User: The target is the tRNA 2-thiouridine-synthesizing protein from Pseudoalteromonas: MNTVHMLSKPYSYYSTIQLDKLIASNDALLLIGDACYDHASYMGLSDKCYMLESCATARAISVDTGINLISDIEWVALVDNAKKSITW

The starting design is a 90-residue minibinder: GKVRTEIEILRAIRRGGEIYYSLRLMVFEEDGEEPIIFLEMIIKASTPEELIEAFEEWLEELSPEQAEMFARLFGFKSVEELIEAVRRAQ

Predicted starting complex, target first:
């Protein structure tokens, strides 16, 4: 995994800056904060889309969405295994 | 247009004494105090040159058209102009 994109804002913000065109084929997306509400939209951008479990639980987001939920420990591992992390 | 772009390269030491660098690209409205577009790339690196190489590598993973679109998003006329500006910021 080369790059993890950490996204915390509504999908509309990133759509405005055309983020969908800036995700390389090996990149992963990690949804945190309020971005988690728009998980269905983000899943259309990458096969490697993750959502932080604590953020989803805090927001009462259903876990049967098909998105990969990860713990805080898994979040640390995801970032540590990536060559780069990009926060938008 | 009516935007201005700022570039910062920052050094940090995290837990365990590991050194990493971050590249920040920030676009402001002409009279704005807060960025309207923000990117921060962070890597484990010993030098700012390694960070810049990683940024160039990321741009190369994009198509040429996408890389040029990225440069224009941050207020540069070309990928070459953007990379030169990043190199000057170190």
């Amino acid at each position: 995994m080369n790059t993890v994109h950490m996204l915390s804002k509504p999908y509309s913000y990133y759509s405005t800056i055309q983020l969908d065109k800036l995700i390389a084929s090996n990149d992963a997306l990690l949804l945190i904060g309020d971005a988690c509400y728009d998980h269905a939209s983000y899943m259309g951008l990458s096969d490697k889309c993750y959502m932080l479990e604590s953020c989803a639980t805090a927001r009462a987001i259903s876990v049967d969405t098909g998105i990969n939920l990860i713990s805080d420990i898994e979040w640390v591992a995801l970032v540590d295994n990536a060559k780069k992390s990009i926060t938008w | 247009g009516k935007v201005r772009t700022e570039i910062e390269i920052l050094r940090a030491i995290r837990r365990g004494g590991e050194i990493y660098y971050s590249l920040r690209l920030m676009v402001f409205e002409e009279d704005g105090e807060e960025p309207i577009i923000f990117l921060e790339m962070i890597i484990k690196a010993s030098t700012p040159e390694e960070l810049i190489e990683a940024f160039e590598e990321w741009l190369e993973e994009l198509s040429p058209e996408q890389a040029e679109m990225f440069a224009r998003l941050f207020g540069f006329k070309s990928v070459e102009e953007l990379i030169e500006a990043v190199r000057r910021a170190q």

How does it sit on the target?

Advisor: Its third strand pairs with a target strand, through backbone hydrogen bonds from binder E40 and I42 to target T87 and S85. Binder L39, M41 and W58 gather around target K84, I86 and W88, while the binder's second helix lies against target I17, Q18, K21 and L22. All structures and outcomes here are computed predictions, untested by experiment.

User: Taking this design as the reference, what about M41->W? The methionine rests against target K84 and I86.

Advisor: It is predicted to bind far worse. The model finds no reliable placement for the binder, suggesting that tryptophan is too bulky to fit beside the paired strands.

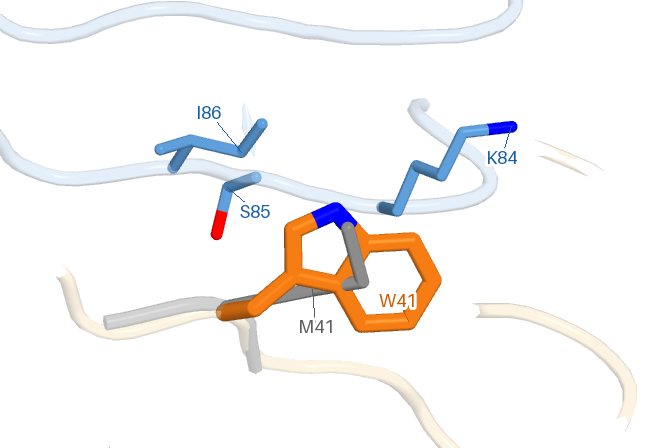
M41->W beside target K84, S85 and I86, with the old side chain gray, the new one orange and target residues blue. These views use one predicted model apiece and draw its polar contacts as dashes; only those that persist from model to model count as bonds in the text.

User: And I37->F, where the third strand touches target I17?

Advisor: The substitution is predicted to be harmless, and the reference stays. Phenylalanine adds target Y13 and W88 as partners, but losses elsewhere, including binder E57's salt bridge to target K84, may offset that.

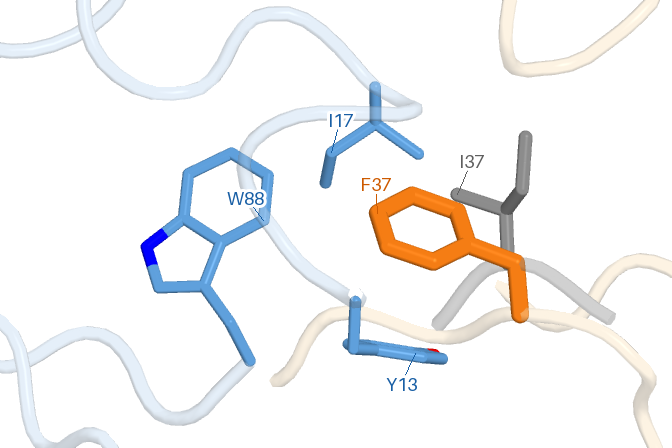
I37->F with target Y13, I17 and W88.

User: In the second helix, binder Q66 leans on target K21 and hydrogen-bonds to its backbone. What does Q66->N do?

Advisor: It is expected to enhance affinity greatly, and this variant becomes the reference. Asparagine makes the same contacts, so they do not explain the gain. Being one carbon shorter, it may fit with less strain.

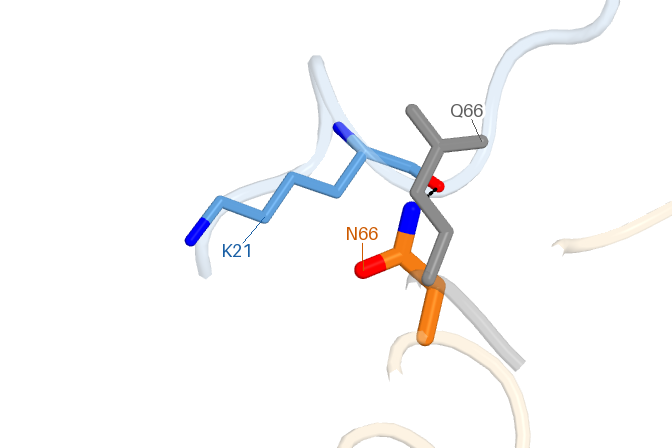
Q66->N next to target K21.

User: How about L62->Y with F70->Y? Both old residues touch target L22, and F70 also meets target W88.

Advisor: By the model, this variant is far less likely to bind. Both tyrosines keep those contacts and hydrogen-bond to target L22's backbone. Crowding or burying hydroxyls may cost more than the bonds return, though neither substitution can be blamed alone.

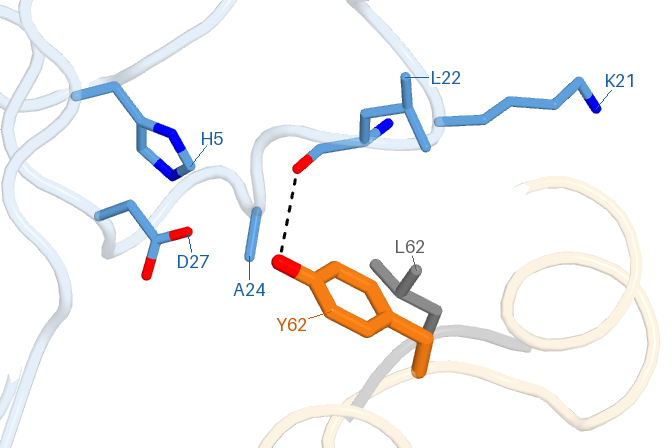
L62->Y among target H5, K21, L22, A24 and D27.

User: On the third strand, F38 grazes target Y13, T87 and W88, and binder I43 contacts target K84. What about F38->R with I43->T?

Advisor: Predicted binding is about the same, so neither is kept. Arginine stays at the fringe, while threonine holds the contact and adds a hydrogen bond to target K83's backbone. Competition from water may make that bond worth little.

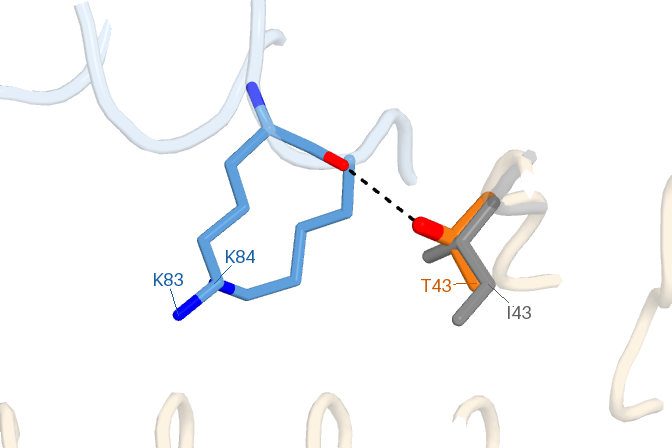
I43->T with target K83 and K84.

User: Binder I36, in the same strand, makes a backbone hydrogen bond to target Y13. What happens with I36->V?

Advisor: It is predicted to be harmless and is not carried forward. Valine only brushes Y13 and the bond disappears, which suggests it contributes little.

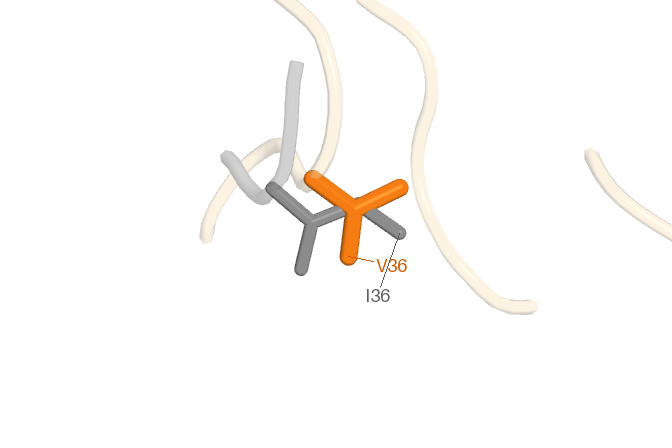
I36->V, with no target residue near enough to draw.

User: And I42->Y with L73->E? Binder I42 pairs with target S85, and L73, in the second helix, touches target I17.

Advisor: Together they are expected to reduce affinity. The strand pairing survives, but glutamate only skims target T16, I17 and Q18. Lost hydrophobic packing is a plausible cause, although the tyrosine may contribute.

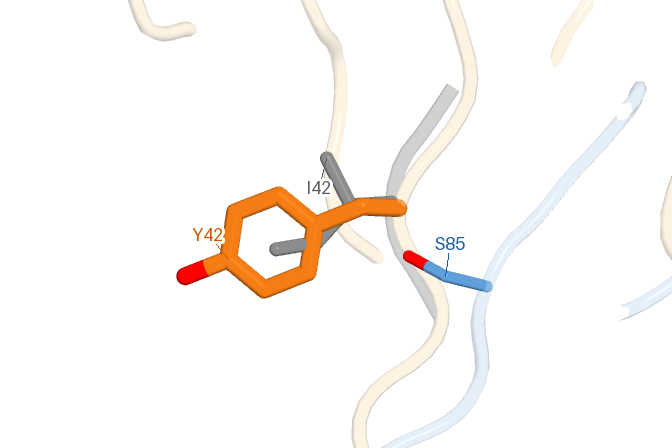
I42->Y opposite target S85.

User: What about I36->E with E57->I? In the reference, I36 bonds to target Y13, while E57, in the first helix, scarcely reaches target K84.

Advisor: This variant is predicted to bind worse. Binder E36 merely grazes Y13, I57 finds no lasting partner, and binder E61 loses its hydrogen bond to target N2. Those losses may add up, but the two effects cannot be separated.

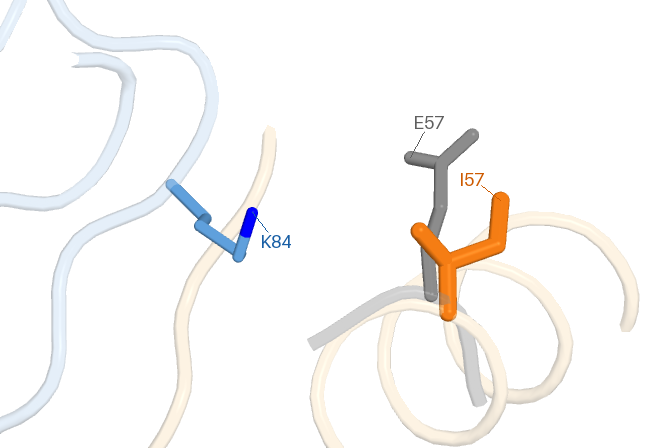
E57->I near target K84.

User: Binder N66 contacts target K21 and bonds to its backbone. How does N66->D fare?

Advisor: Expected affinity hardly moves, and asparagine stays. Aspartate lies against K21 without the hydrogen bond, hinting that a short side chain matters more than that bond.

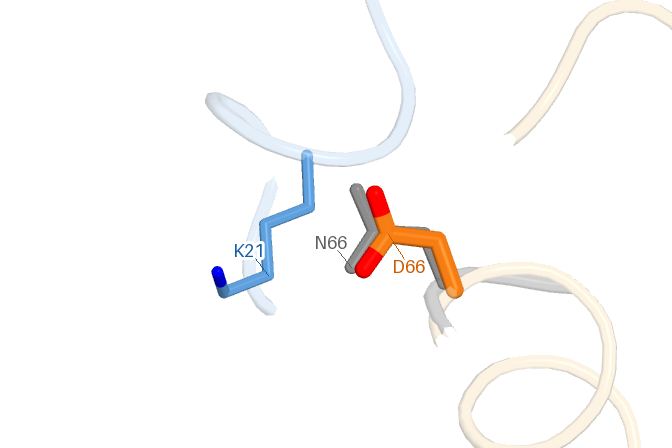
N66->D beside target K21.

User: What about I42->T, at the backbone pairing with target S85?

Advisor: It is predicted to be helpful and joins N66 in the new reference. The backbone bond is unchanged, so the contacts offer no explanation. Threonine suits strands as isoleucine does, and its polarity may be preferable if the side chain faces water.

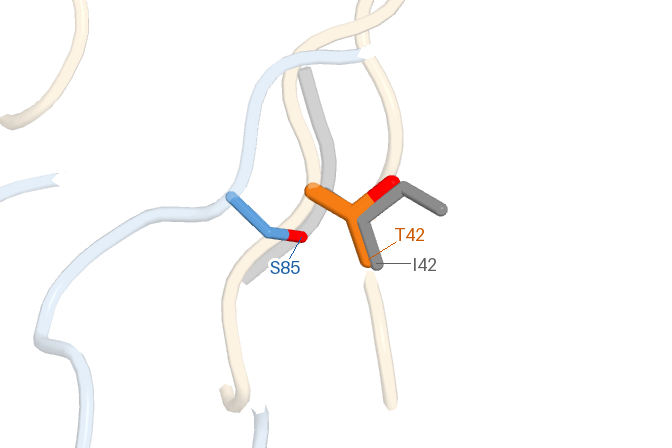
I42->T opposite target S85.

User: With T42 present, what does N66->D do where asparagine bonds to target K21?

Advisor: It is again predicted to be harmless, and is not adopted. Aspartate keeps the packing without the bond, and binder I36 and A54 lose contacts with target Y13 and K84, apparently at little cost.

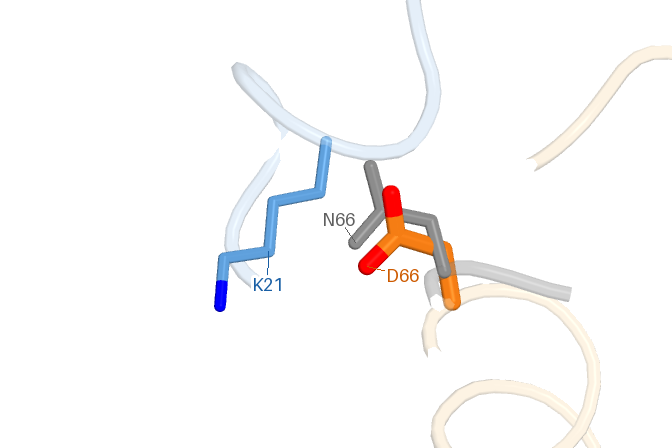
N66->D and target K21.

User: And I13->F? Binder I13, in the first strand, has no stable contact with the target.

Advisor: The model rates it about equally likely to bind, so the reference stands. Phenylalanine makes no lasting contact either, probably because the position lies outside the interface.

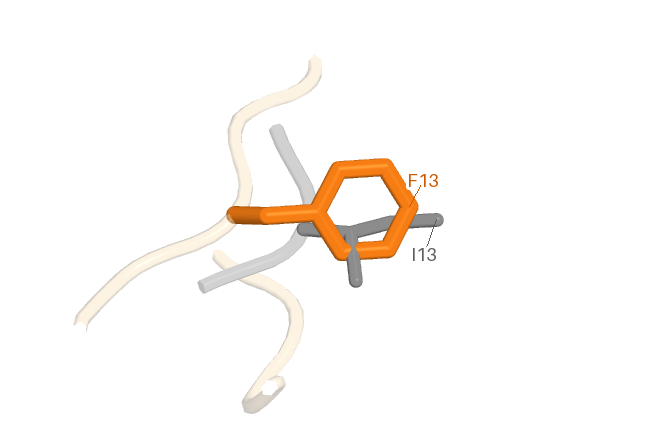
I13->F, with no target residue close enough to show.

User: What about L39->M with E61->K? Binder L39 sits against target I86 and W88. E61, in the first helix, hydrogen-bonds to target N2, forms a salt bridge with target K84 and lies near the like-charged target D27.

Advisor: The pair is predicted to bind better, and both enter the reference. Methionine keeps the same partners, and binder F38 now settles against target T87. Lysine gives up glutamate's bonds and sits near the positive K84, but the repulsion with D27 is gone. That relief or methionine's flexibility could be responsible; no variant separates them.

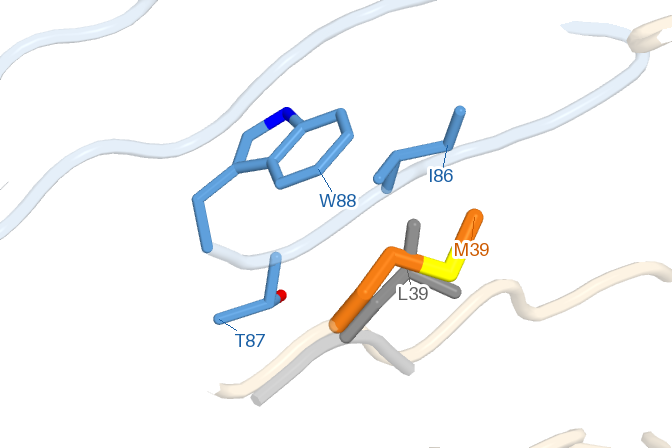
L39->M with target I86, T87 and W88.

User: L62, in the loop between the binder's helices, touches target L22. What does L62->V do?

Advisor: Little change in affinity is expected, and leucine is retained. Valine still reaches L22, so a smaller aliphatic side chain seems sufficient.

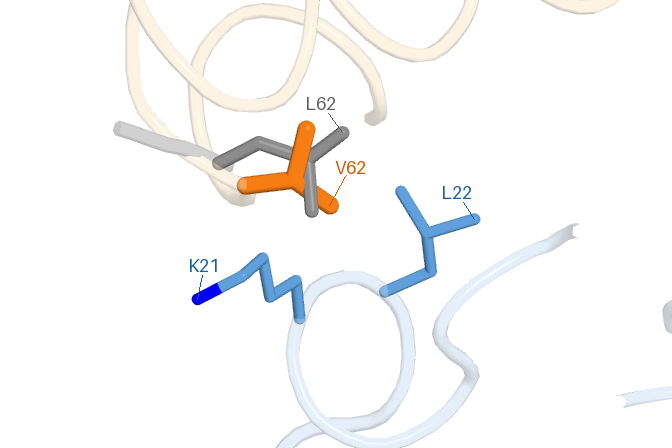
L62->V near target K21 and L22.

User: And M41->L, where methionine meets target K84 and I86?

Advisor: This is predicted to be harmless, leaving the reference unchanged. Leucine keeps both contacts. Given the tryptophan result, the site appears to suit medium-sized hydrophobic residues.

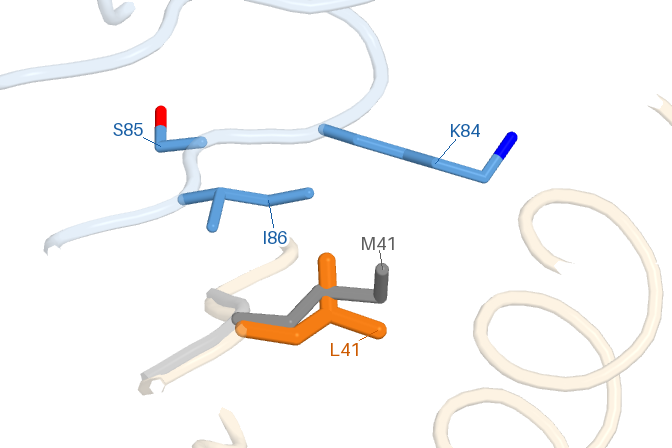
M41->L beside target K84, S85 and I86.

User: How about L62->W, at the loop's contact with target L22?

Advisor: It is predicted to be harmful and is dropped. Tryptophan spreads over target L22, I23 and A24, yet its bulk may disturb the surrounding fit. Binder E57 stops packing against target K84, but that also happens with valine, so it is unlikely to be the cause.

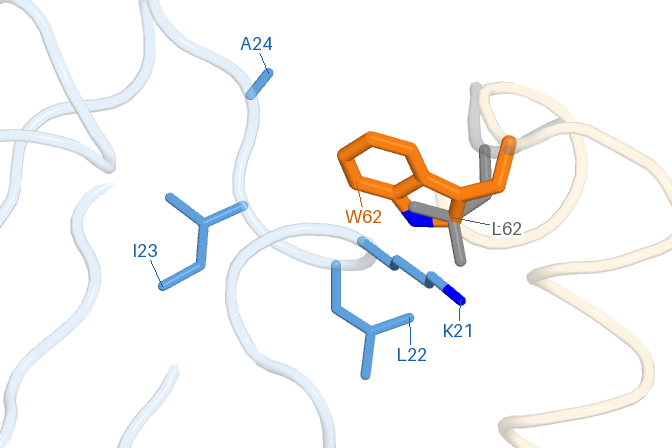
L62->W with target K21, L22, I23 and A24.

User: Which design is best overall?

Advisor: The one carrying L39->M, I42->T, E61->K and Q66->N, which is predicted to bind far better than the start, with a confidently modelled interface: GKVRTEIEILRAIRRGGEIYYSLRLMVFEEDGEEPIIFMEMTIKASTPEELIEAFEEWLEKLSPENAEMFARLFGFKSVEELIEAVRRAQ

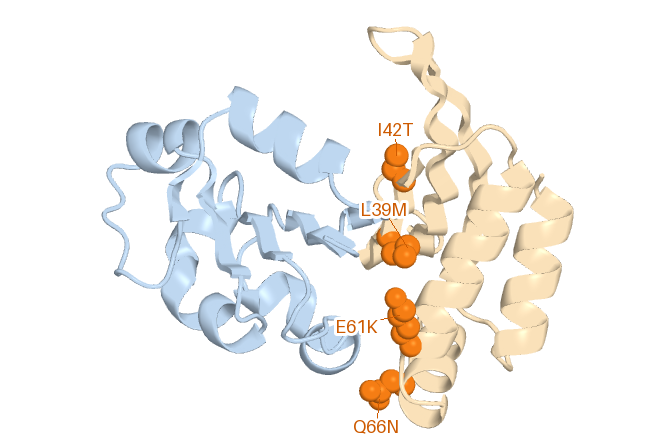
The final complex, with the target pale blue, the binder pale orange and side chains that differ from the start as orange spheres.

User: What does this target want from a binder?

Advisor: The predictions favor a strand whose positions 40 and 42 pair with target T87 and S85, with threonine preferred to isoleucine at 42. Beside it, medium-sized hydrophobic residues at binder 39 and 41, together with W58, cover target K84, I86 and W88. Binder L62, M69, F70 and L73 supply a nonpolar surface for target I17 and L22, with leucine or valine serving at 62. Against target K21, binder position 66 does best with a short asparagine or aspartate. Lysine at binder 61 has support only alongside M39.

The predictions disfavor tryptophan at binder 41 or 62, and three combinations: Y62 with Y70, Y42 with E73, and E36 with I57. Overall, they favor side chains sized to their site over larger ones that add contacts.